# Editing an antibody against an Oscillibacter DUF6076 protein

The starting design is an antibody Fv set against a mostly helical surface of a DUF6076 domain-containing protein from an uncultured Oscillibacter species. All structures and binding effects here are computed predictions, not measurements.

Target sequence: MAPGETERTCRKVGAHRKEARGKANRSPAQVEYDRAYNRLKQRKNRGKISVDEWNTAVAQAMAALEQAERGELTDDEVRRRFAEF

Starting design: VH: EVKLVESGGGLVKPGGSLKLSCAASGFNLDHFTMSWVRQTADKRLEWVASILDDGTTRYSGSVKGRFTISRDIARNILYLQMSSLRSEDTAMYYCARGFVNKPSFRHWGQGTLVTVSS VL: DVVVTQTPLSLPVSLGDQASISCRSSEVPKRPDAENALEWYLQKPGQSPKLLIYKISDRSPGVPDRFSGSGSGTDFTLKISRVEAEDLGVYYCFDGSRDQYKFGGGTKLEIK

Folding the sequences together gives this model.
């Protein structure tokens, strides 16, 4: 993902900045989930993990996100759970 | 925080068209299955359409060919374009976030009311 | 076409009672070894629906353990071991196991 892609796209379209601000209100857990999702998806698309491995890992990331969204994980627990991805 | 806000509902005549919007905040909508689910006045729930994280779309038989689910990833907005509306399409339309690859509706908006009446 | 049938339509209870709600799908899943996408939702008065149970028996995070789901094939049950006031509302089962997702007709859990 090119460094200028998000910034330049946001500057070119003013509506993107407002929606990027909405996404910038993501919880720390949501930010970590997004990073894990992107990494896992890239590895699946490049054949480095199977569809079954993708399904398992994404389900685990979803479970961690859901626990955090309900206040069941501390910030440290969130970091530890998402470090596995 | 996860937030889903539907808009665009209103009164429309049979045969008409309407486009619903769902503004999503607190997450990237293309990282989940996003869905429309409607509730009629008798409280029945009906799944309408889903768009998976990869853009694959699914439609209930009752709306296939008449409704189109779509999204604007950059704006984080989900849409439902409704055409050839019938009285049986009258319902509260909910936007819902599911799992990555299946609906499992964990987060719902407040709904937007569509009334199809002559 | 898959038809999902819930019984009963109305379930009057006293607080503390056990409650049991049945859901039947008209078709078995096309792939029996696929994850069964039988789910249960609760809609409390004035609220949007809320996921309680997925994969037949897995509780969504934050759902108390007095809720349990069971079943197989075409027959499924939601059980509430001790009904509390916050459990009142309309319960829906949902079959998401094929390309046509279907809700049951709903069961209203209400005080006698």
């Amino acid at each position: 993902m090119a460094p200028g892609e998000t910034e330049r796209t946001c500057r070119k379209v003013g509506a993107h900045r407002k929606e990027a601000r909405g996404k910038a209100n993501r919880s720390p857990a949501q930010v970590e989930y997004d990073r894990a999702y992107n990494r896992l998806k890239q590895r699946k698309n490049r054949g480095k993990i199977s569809v079954d491995e993708w399904n398992t890992a994404v389900a685990q990331a979803m479970a961690a996100l859901e626990q955090a969204e309900r206040g069941e994980l501390t910030d440290d627990e969130v970091r530890r759970r998402f470090a596995e991805f | 925080e996860v937030k889903l806000v539907e808009s665009g509902g209103g009164l429309v005549k049979p045969g008409g068209s309407l486009k619903l919007s769902c503004a999503a905040s607190g997450f990237n909508l293309d990282h989940f299955t996003m869905s429309w689910v409607r509730q009629t006045a008798d409280k029945r729930l009906e799944w309408v359409a889903s768009i998976l994280d990869d853009g694959t779309t699914r439609y209930s038989g009752s709306v296939k060919g008449r409704f189109t689910i779509s999204r604007d990833i950059a704006r984080n907005i989900l849409y439902l374009q409704m055409s050839s509306l019938r009285s049986e399409d009258t319902a509260m339309y909910y936007c819902a976030r599911g799992f990555v690859n299946k609906p499992s509706f964990r987060h719902w908006g407040q709904g937007t009311l569509v009334t199809v009446s002559s | 076409d898959v038809v999902v049938t819930q019984t009963p339509l109305s379930l009057p209870v006293s607080l503390g009672d056990q409650a049991s709600i049945s859901c039947r799908s008209s078709e078995v899943p096309k792939r029996p070894d696929a994850e069964n996408a039988l789910e249960w939702y609760l809609q409390k008065p004035g609220q949007s629906p809320k996921l309680l149970i997925y994969k037949i028996s897995d509780r969504s995070p934050g759902v108390p353990d007095r809720f349990s789901g069971s079943g197989s094939g075409t027959d499924f049950t939601l059980k509430i071991s001790r009904v509390e006031a916050e459990d009142l509302g309309v319960y829906y089962c949902f079959d998401g196991s094929r390309d046509q997702y279907k809700f049951g007709g709903g069961t209203k859990l209400e005080i006698k």

Numbering runs sequentially along each chain. The heavy chain makes most of the contacts. Its CDR-H1 lies along the target's Gln30 to Asn38, CDR-H2 reaches Tyr37 and Lys41, and CDR-H3 follows the helix from Asn55 to Glu69. The light chain sits by target Arg70. Each mutant is compared with the incumbent, the best design so far.

## 1. Heavy N28D, D53Y and F99P

Introduced into this binder, N28D, D53Y and F99P are a large setback for predicted binding. Heavy Asn28 hydrogen-bonds to target Lys23 and Asp34, Asp53 pairs with target Lys41, and Phe99 rests on target Met62. With all three CDRs altered, the mutant cannot be placed reliably, and no single edit can be blamed.

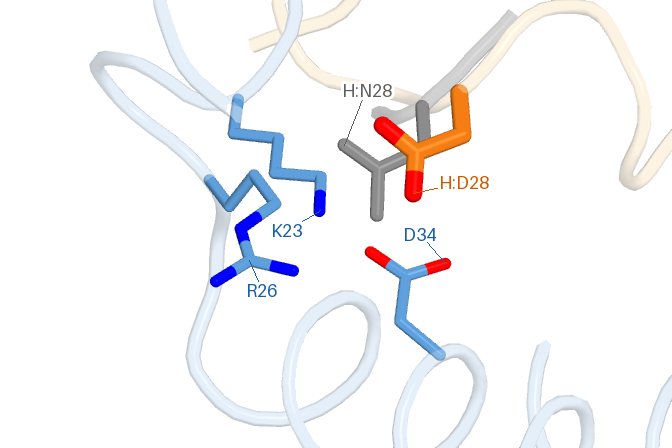
Heavy N28D near target Lys23, Arg26 and Asp34, with the old side chain gray, the new one orange and target residues blue. Dashes in these pictures mark polar contacts in a single prediction; the discussion ignores those that don't recur across predictions.

## 2. Heavy H31L, F32V and R106K

Consequence of H31L, F32V and R106K: much weaker predicted binding. Heavy His31 hydrogen-bonds to target Asp34 and Asn38, which leucine's side chain cannot do. Valine offers less surface than Phe32 to target Tyr33, Met62 and Leu65, while lysine keeps the charge that Arg106 presents to target Glu66. No dependable pose emerges to separate these effects.

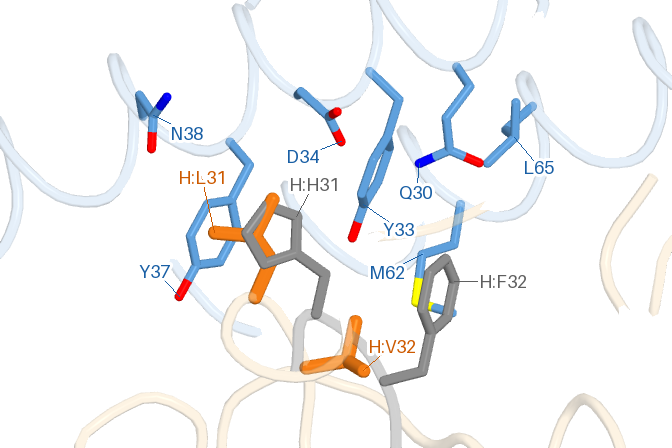
Heavy H31L and F32V with target Tyr33, Asp34, Asn38, Met62 and Leu65.

## 3. Heavy D53Y

Here's what D53Y does to this binder: it sharply lowers predicted affinity. Heavy Asp53 has a hydrogen bond to target Tyr37 and a salt bridge to Lys41. Tyrosine removes the charge and adds bulk, which this arrangement apparently cannot absorb, though the mutant's placement is too uncertain to confirm that.

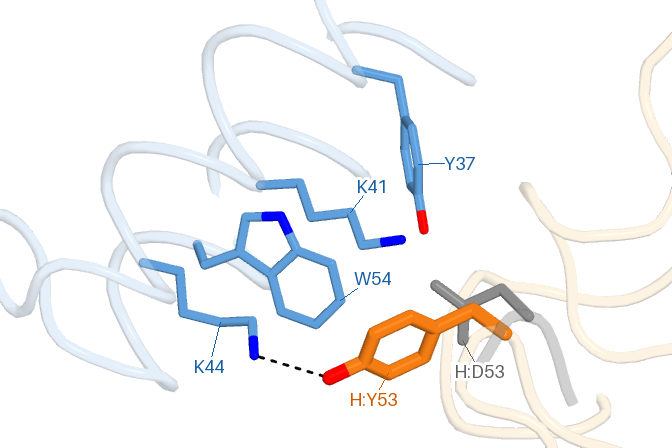
Heavy D53Y beside target Tyr37, Lys41 and Trp54.

## 4. Heavy N28D

On its own, N28D is a setback for predicted binding. Heavy Asn28's hydrogen bonds give way to a negative charge near target Asp34, a likely source of repulsion. Despite some new contacts elsewhere, heavy Asp53 also loses its salt bridge to target Lys41.

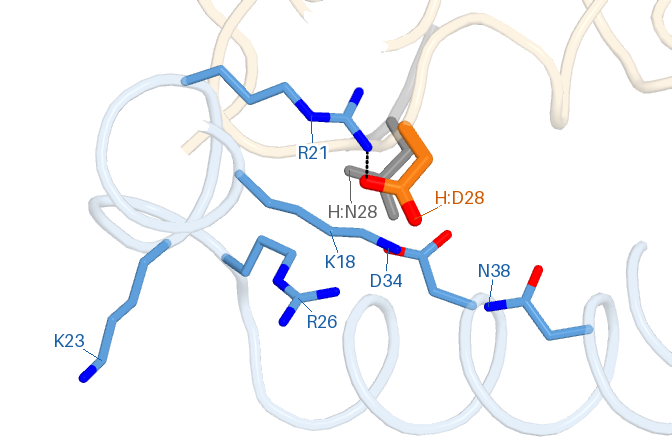
Heavy N28D among target Lys23, Arg26, Asp34 and Asn38.

## 5. Heavy F32Y

Consequence of F32Y: greatly weakened binding in the model. Heavy Phe32 nestles against target Tyr33, Met62 and Leu65. The mutant has no trustworthy pose, but a plausible reading is that this greasy patch leaves no room or partner for an added hydroxyl.

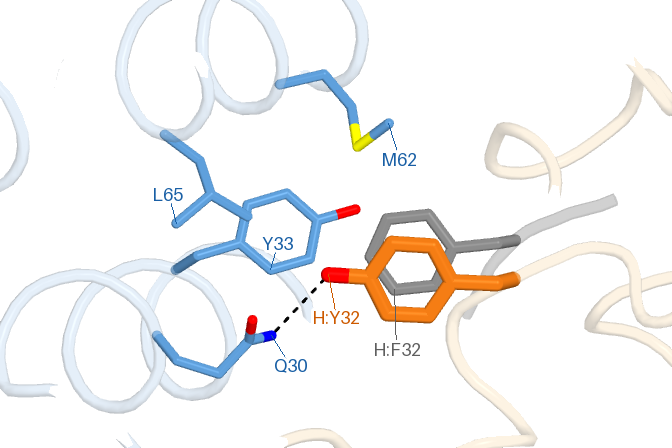
Heavy F32Y facing target Gln30, Tyr33, Met62 and Leu65.

## 6. Heavy N28D, D53Y and N101P

Here's what N28D, D53Y and N101P do together: they raise predicted affinity. The pose shifts. Heavy Tyr53 gives up aspartate's salt bridge but spreads over target Tyr37, Trp54, Val58 and Met62 and hydrogen-bonds to Asn55. Heavy Pro101 trades Asn101's hydrogen bond to that same Asn55 for nonpolar contact with target Ala59 and Met62. Heavy Asp28 pairs with target Lys23, though it remains close to Asp34.

N28D and D53Y each hurt alone, so context matters. Proline may permit a pose in which the tyrosine fits, but N101P is not tested separately. All three edits carry forward in the new incumbent.

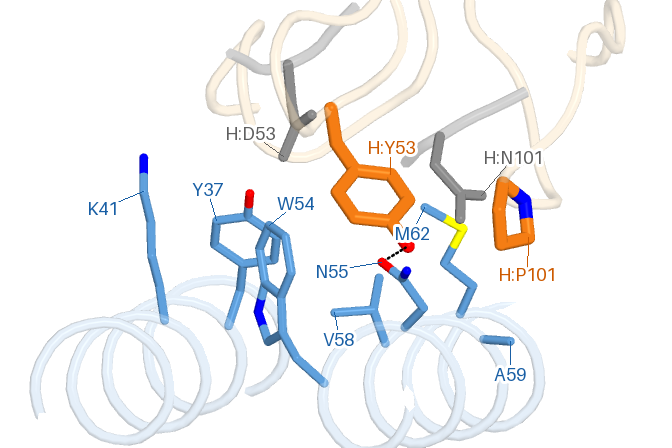
Heavy D53Y and N101P with target Tyr37, Trp54, Asn55, Val58, Ala59 and Met62.

## 7. Heavy Y53T

Introduced into the incumbent, Y53T is a major setback for predicted binding. Heavy Thr53 only grazes target Tyr37, and neighbouring heavy Asp54 loses contact with target Trp54. Threonine seems too short to span the surface that the ring covers in this pose.

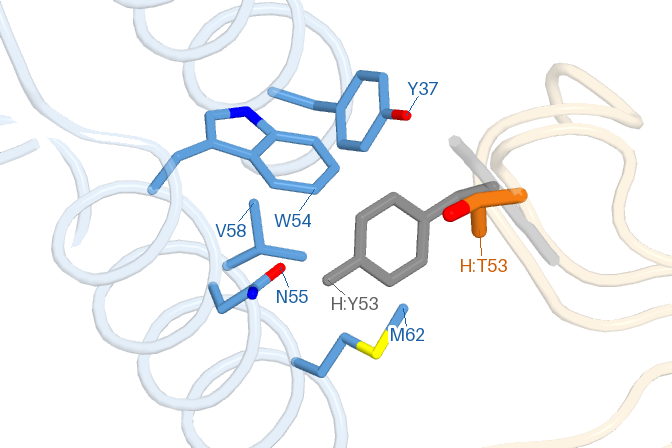
Heavy Y53T opposite target Tyr37, Trp54, Asn55, Val58 and Met62.

## 8. Light Y54N

Consequence of Y54N: weakened predicted binding. Light Tyr54, a framework residue, hydrogen-bonds to target Arg70. Asparagine is polar too, but probably lacks the reach and makes no lasting contact. Heavy Pro101 also comes away from target Ala59 and Met62.

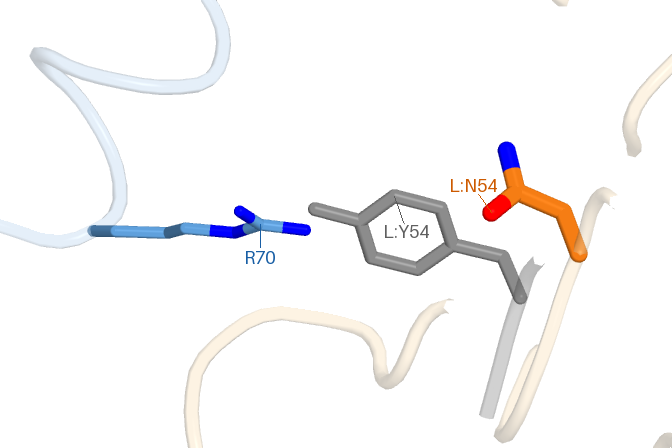
Light Y54N beside target Arg70.

## 9. Heavy F99P

Here's what F99P does to this binder: it raises predicted affinity. In the incumbent, heavy Phe99 merely brushes target Met62 and Glu66, whereas proline settles against Glu66. Heavy Asp28 loses its packing with target Lys23. The contacts explain little of the gain, which may come from proline stiffening CDR-H3. The edit, also present in mutant 1, now joins the incumbent.

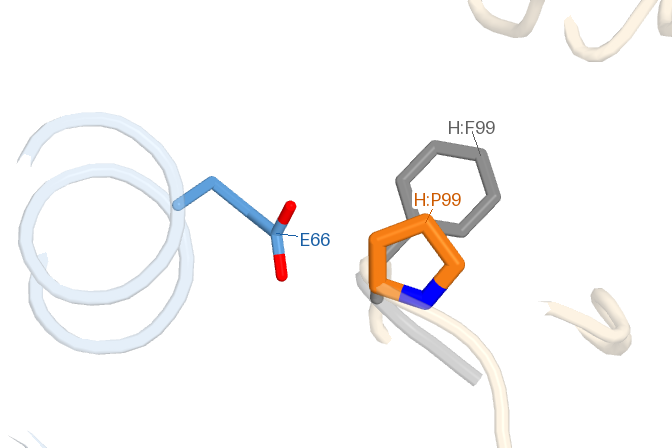
Heavy F99P next to target Glu66.

## 10. Heavy H31G, F32H and V100S

Introduced together, H31G, F32H and V100S are a severe setback for predicted binding. Glycine removes the heavy His31 side chain from target Asp34, Tyr37 and Asn38, and histidine puts a polar ring where heavy Phe32 meets target Tyr33 and Leu65. Heavy Val100 has little contact to lose. The CDR-H1 edits are the likelier cause, but the model finds no convincing placement.

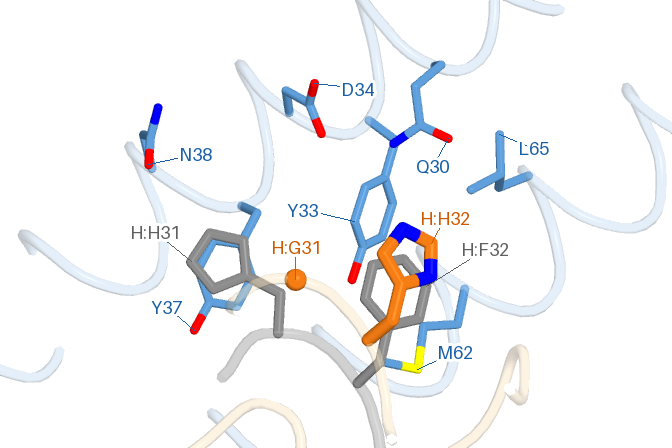
Heavy H31G and F32H with target Tyr33, Asp34, Tyr37, Asn38 and Leu65.

## 11. Heavy F27M, D28E and H31R

Consequence of F27M, D28E and H31R: far weaker computed binding. Heavy Met27 gives up phenylalanine's contact with target Gln30 for a backbone hydrogen bond to Gly22. Heavy Glu28 reaches target Gly22 and Lys23 but still brings negative charge near Asp34. Heavy Arg31 keeps target Tyr33, Tyr37 and Asn38 while losing Asp34. Both new CDR-H3 prolines lose their packing, so the damage looks distributed.

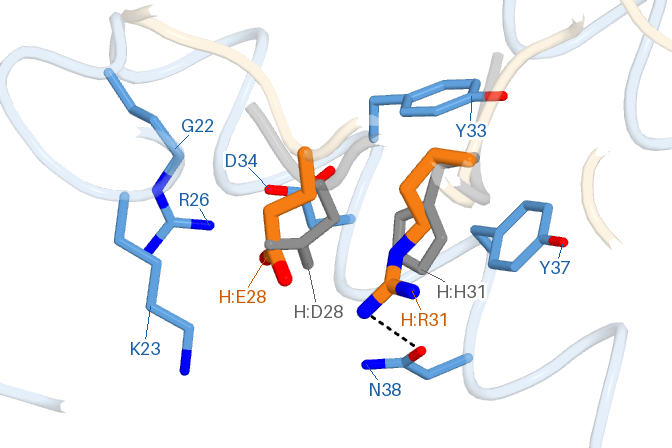
Heavy H31R and D28E near target Gly22, Lys23, Asp34, Tyr37 and Asn38.

## 12. Heavy D28S, Y53D and P99F

Here's what D28S, Y53D and P99F do: they cut predicted affinity steeply. Heavy Ser28 removes the unfavorable charge near target Asp34 but makes scant contact. Heavy Asp53 holds only target Tyr37, giving up Trp54, Asn55 and Val58. Heavy Phe99 meets target Met62 instead of Glu66, and Pro101 loses its hold. Any relief from serine appears outweighed.

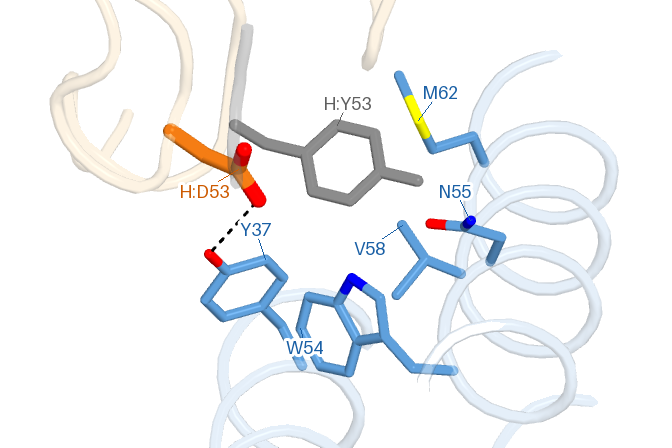
Heavy Y53D with target Tyr37, Trp54, Asn55 and Val58.

## 13. Heavy F27L

Introduced into this binder, F27L is a large setback for predicted binding. Heavy Phe27 leans on target Gln30, while leucine offers only a backbone hydrogen bond to Arg26. Heavy Arg97 also loses target Gln30, and Pro101 loses Ala59 and Met62 as other residues move onto Met62. The ring may help position the loops in a way leucine cannot.

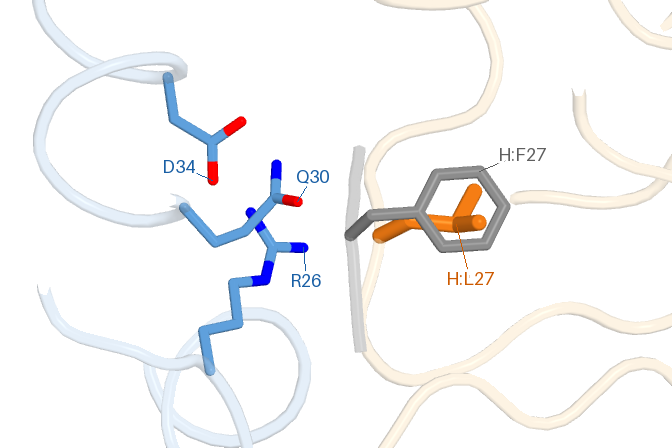
Heavy F27L near target Arg26, Gln30 and Asp34.

## 14. Heavy Y53D, P99F and K102E

Consequence of Y53D, P99F and K102E: much weaker predicted binding. The pose shifts, and heavy Asp53 regains its salt bridge to target Lys41 while Phe99 returns to Met62. Heavy position 102 has no stable contact with either charge. CDR-H1 loses backbone hydrogen bonds to target Tyr33 and Tyr37, and the restored ion pair seems a poor substitute for the incumbent's fit.

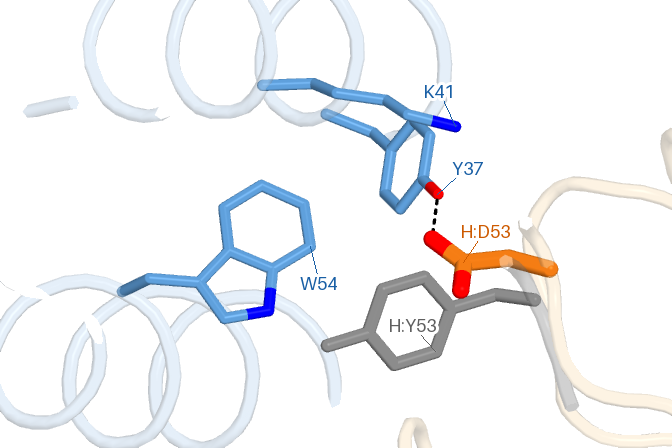
Heavy Y53D with target Tyr37, Lys41 and Trp54, the old binder laid onto the new pose.

## 15. Heavy D30S, P99Y and P101F

Here's what D30S, P99Y and P101F do: they greatly lower predicted affinity. Heavy Ser30 loses Asp30's backbone hydrogen bond to target Tyr37. In a shifted pose, heavy Tyr99 contacts target Met62 and hydrogen-bonds to Glu66, while Phe101 moves to target Trp54, Asn55 and Val58. Heavy Tyr53 loses those last two partners, suggesting that the rings compete for one patch.

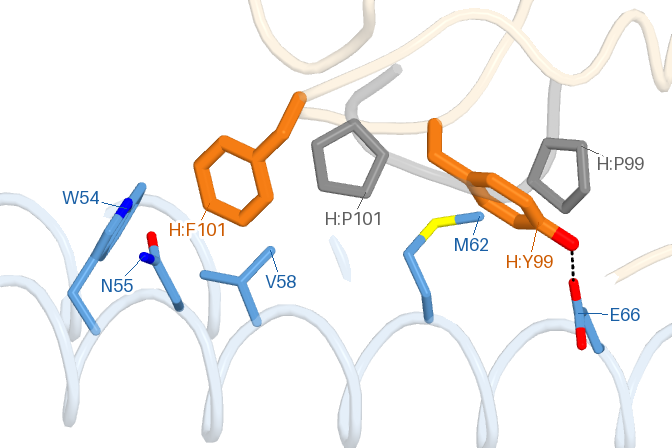
Heavy P101F and P99Y with target Trp54, Asn55, Val58, Met62 and Glu66, the old binder laid onto the new pose.

## 16. Heavy F27N, H31N and Y53V

Introduced together, F27N, H31N and Y53V are a major setback for predicted binding. Smaller side chains replace the heavy-chain rings that meet target Gln30, Asp34, Tyr37 and Trp54. The mutant cannot be positioned with confidence, so each edit's share is unknown.

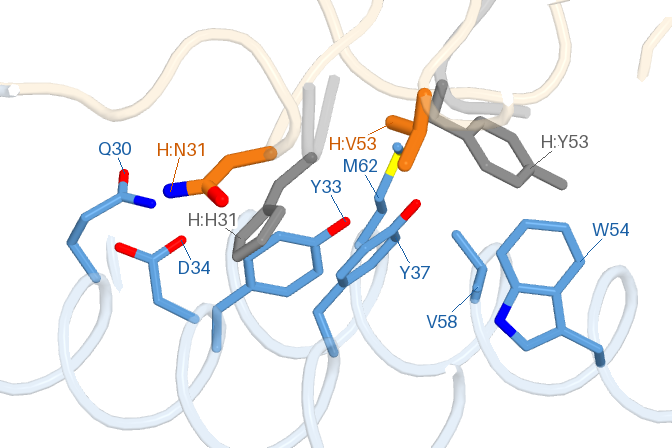
Heavy Y53V and H31N with target Asp34, Tyr37, Trp54 and Val58, the mutant laid onto the earlier design's pose.

## The overall best and what this target wants

The best design is mutant 9, carrying heavy N28D, D53Y, F99P and N101P. Its predicted binding is far better than the start's, and its modelled interface is confident.

Final design: VH: EVKLVESGGGLVKPGGSLKLSCAASGFDLDHFTMSWVRQTADKRLEWVASILYDGTTRYSGSVKGRFTISRDIARNILYLQMSSLRSEDTAMYYCARGPVPKPSFRHWGQGTLVTVSS VL: DVVVTQTPLSLPVSLGDQASISCRSSEVPKRPDAENALEWYLQKPGQSPKLLIYKISDRSPGVPDRFSGSGSGTDFTLKISRVEAEDLGVYYCFDGSRDQYKFGGGTKLEIK

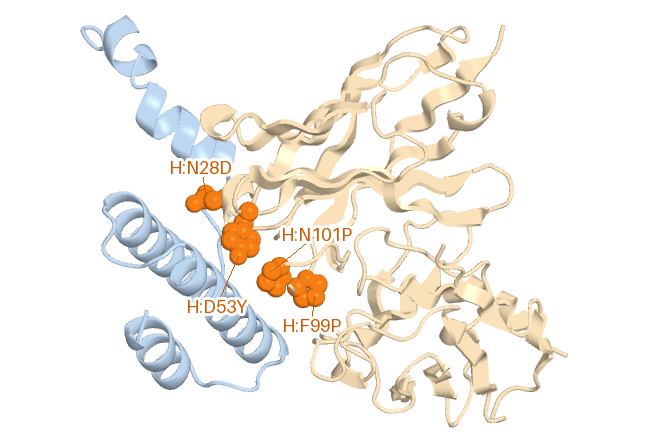
The final complex, with the target pale blue, the binder pale orange and side chains that differ from the start as orange spheres.

The predictions favor keeping the rings of CDR-H1: heavy Phe27 against target Gln30, Phe32 against Tyr33 and Leu65, and His31 hydrogen-bonding to Asp34 and Asn38. The evidence is strongest for the phenylalanines, since His31 changes only alongside other residues.

They also favor tyrosine at heavy 53, covering target Tyr37, Trp54 and Val58, with compact prolines at heavy 99 and 101 against target Glu66, Ala59 and Met62. That tyrosine helps only in designs that also carry Pro101. At the helix's charged end, heavy Arg106 pairs with target Glu66 and Glu69, and light Tyr54 supplies a long polar reach to Glu66 and Arg70.

The changes to avoid are leucine at heavy 27, a hydroxyl on the ring at heavy 32, short side chains at heavy 53 in this pose or at light 54, and probably bulky rings at heavy 99 and 101. Heavy Asp28 is carried along without demonstrated benefit and still sits near the like charge of target Asp34.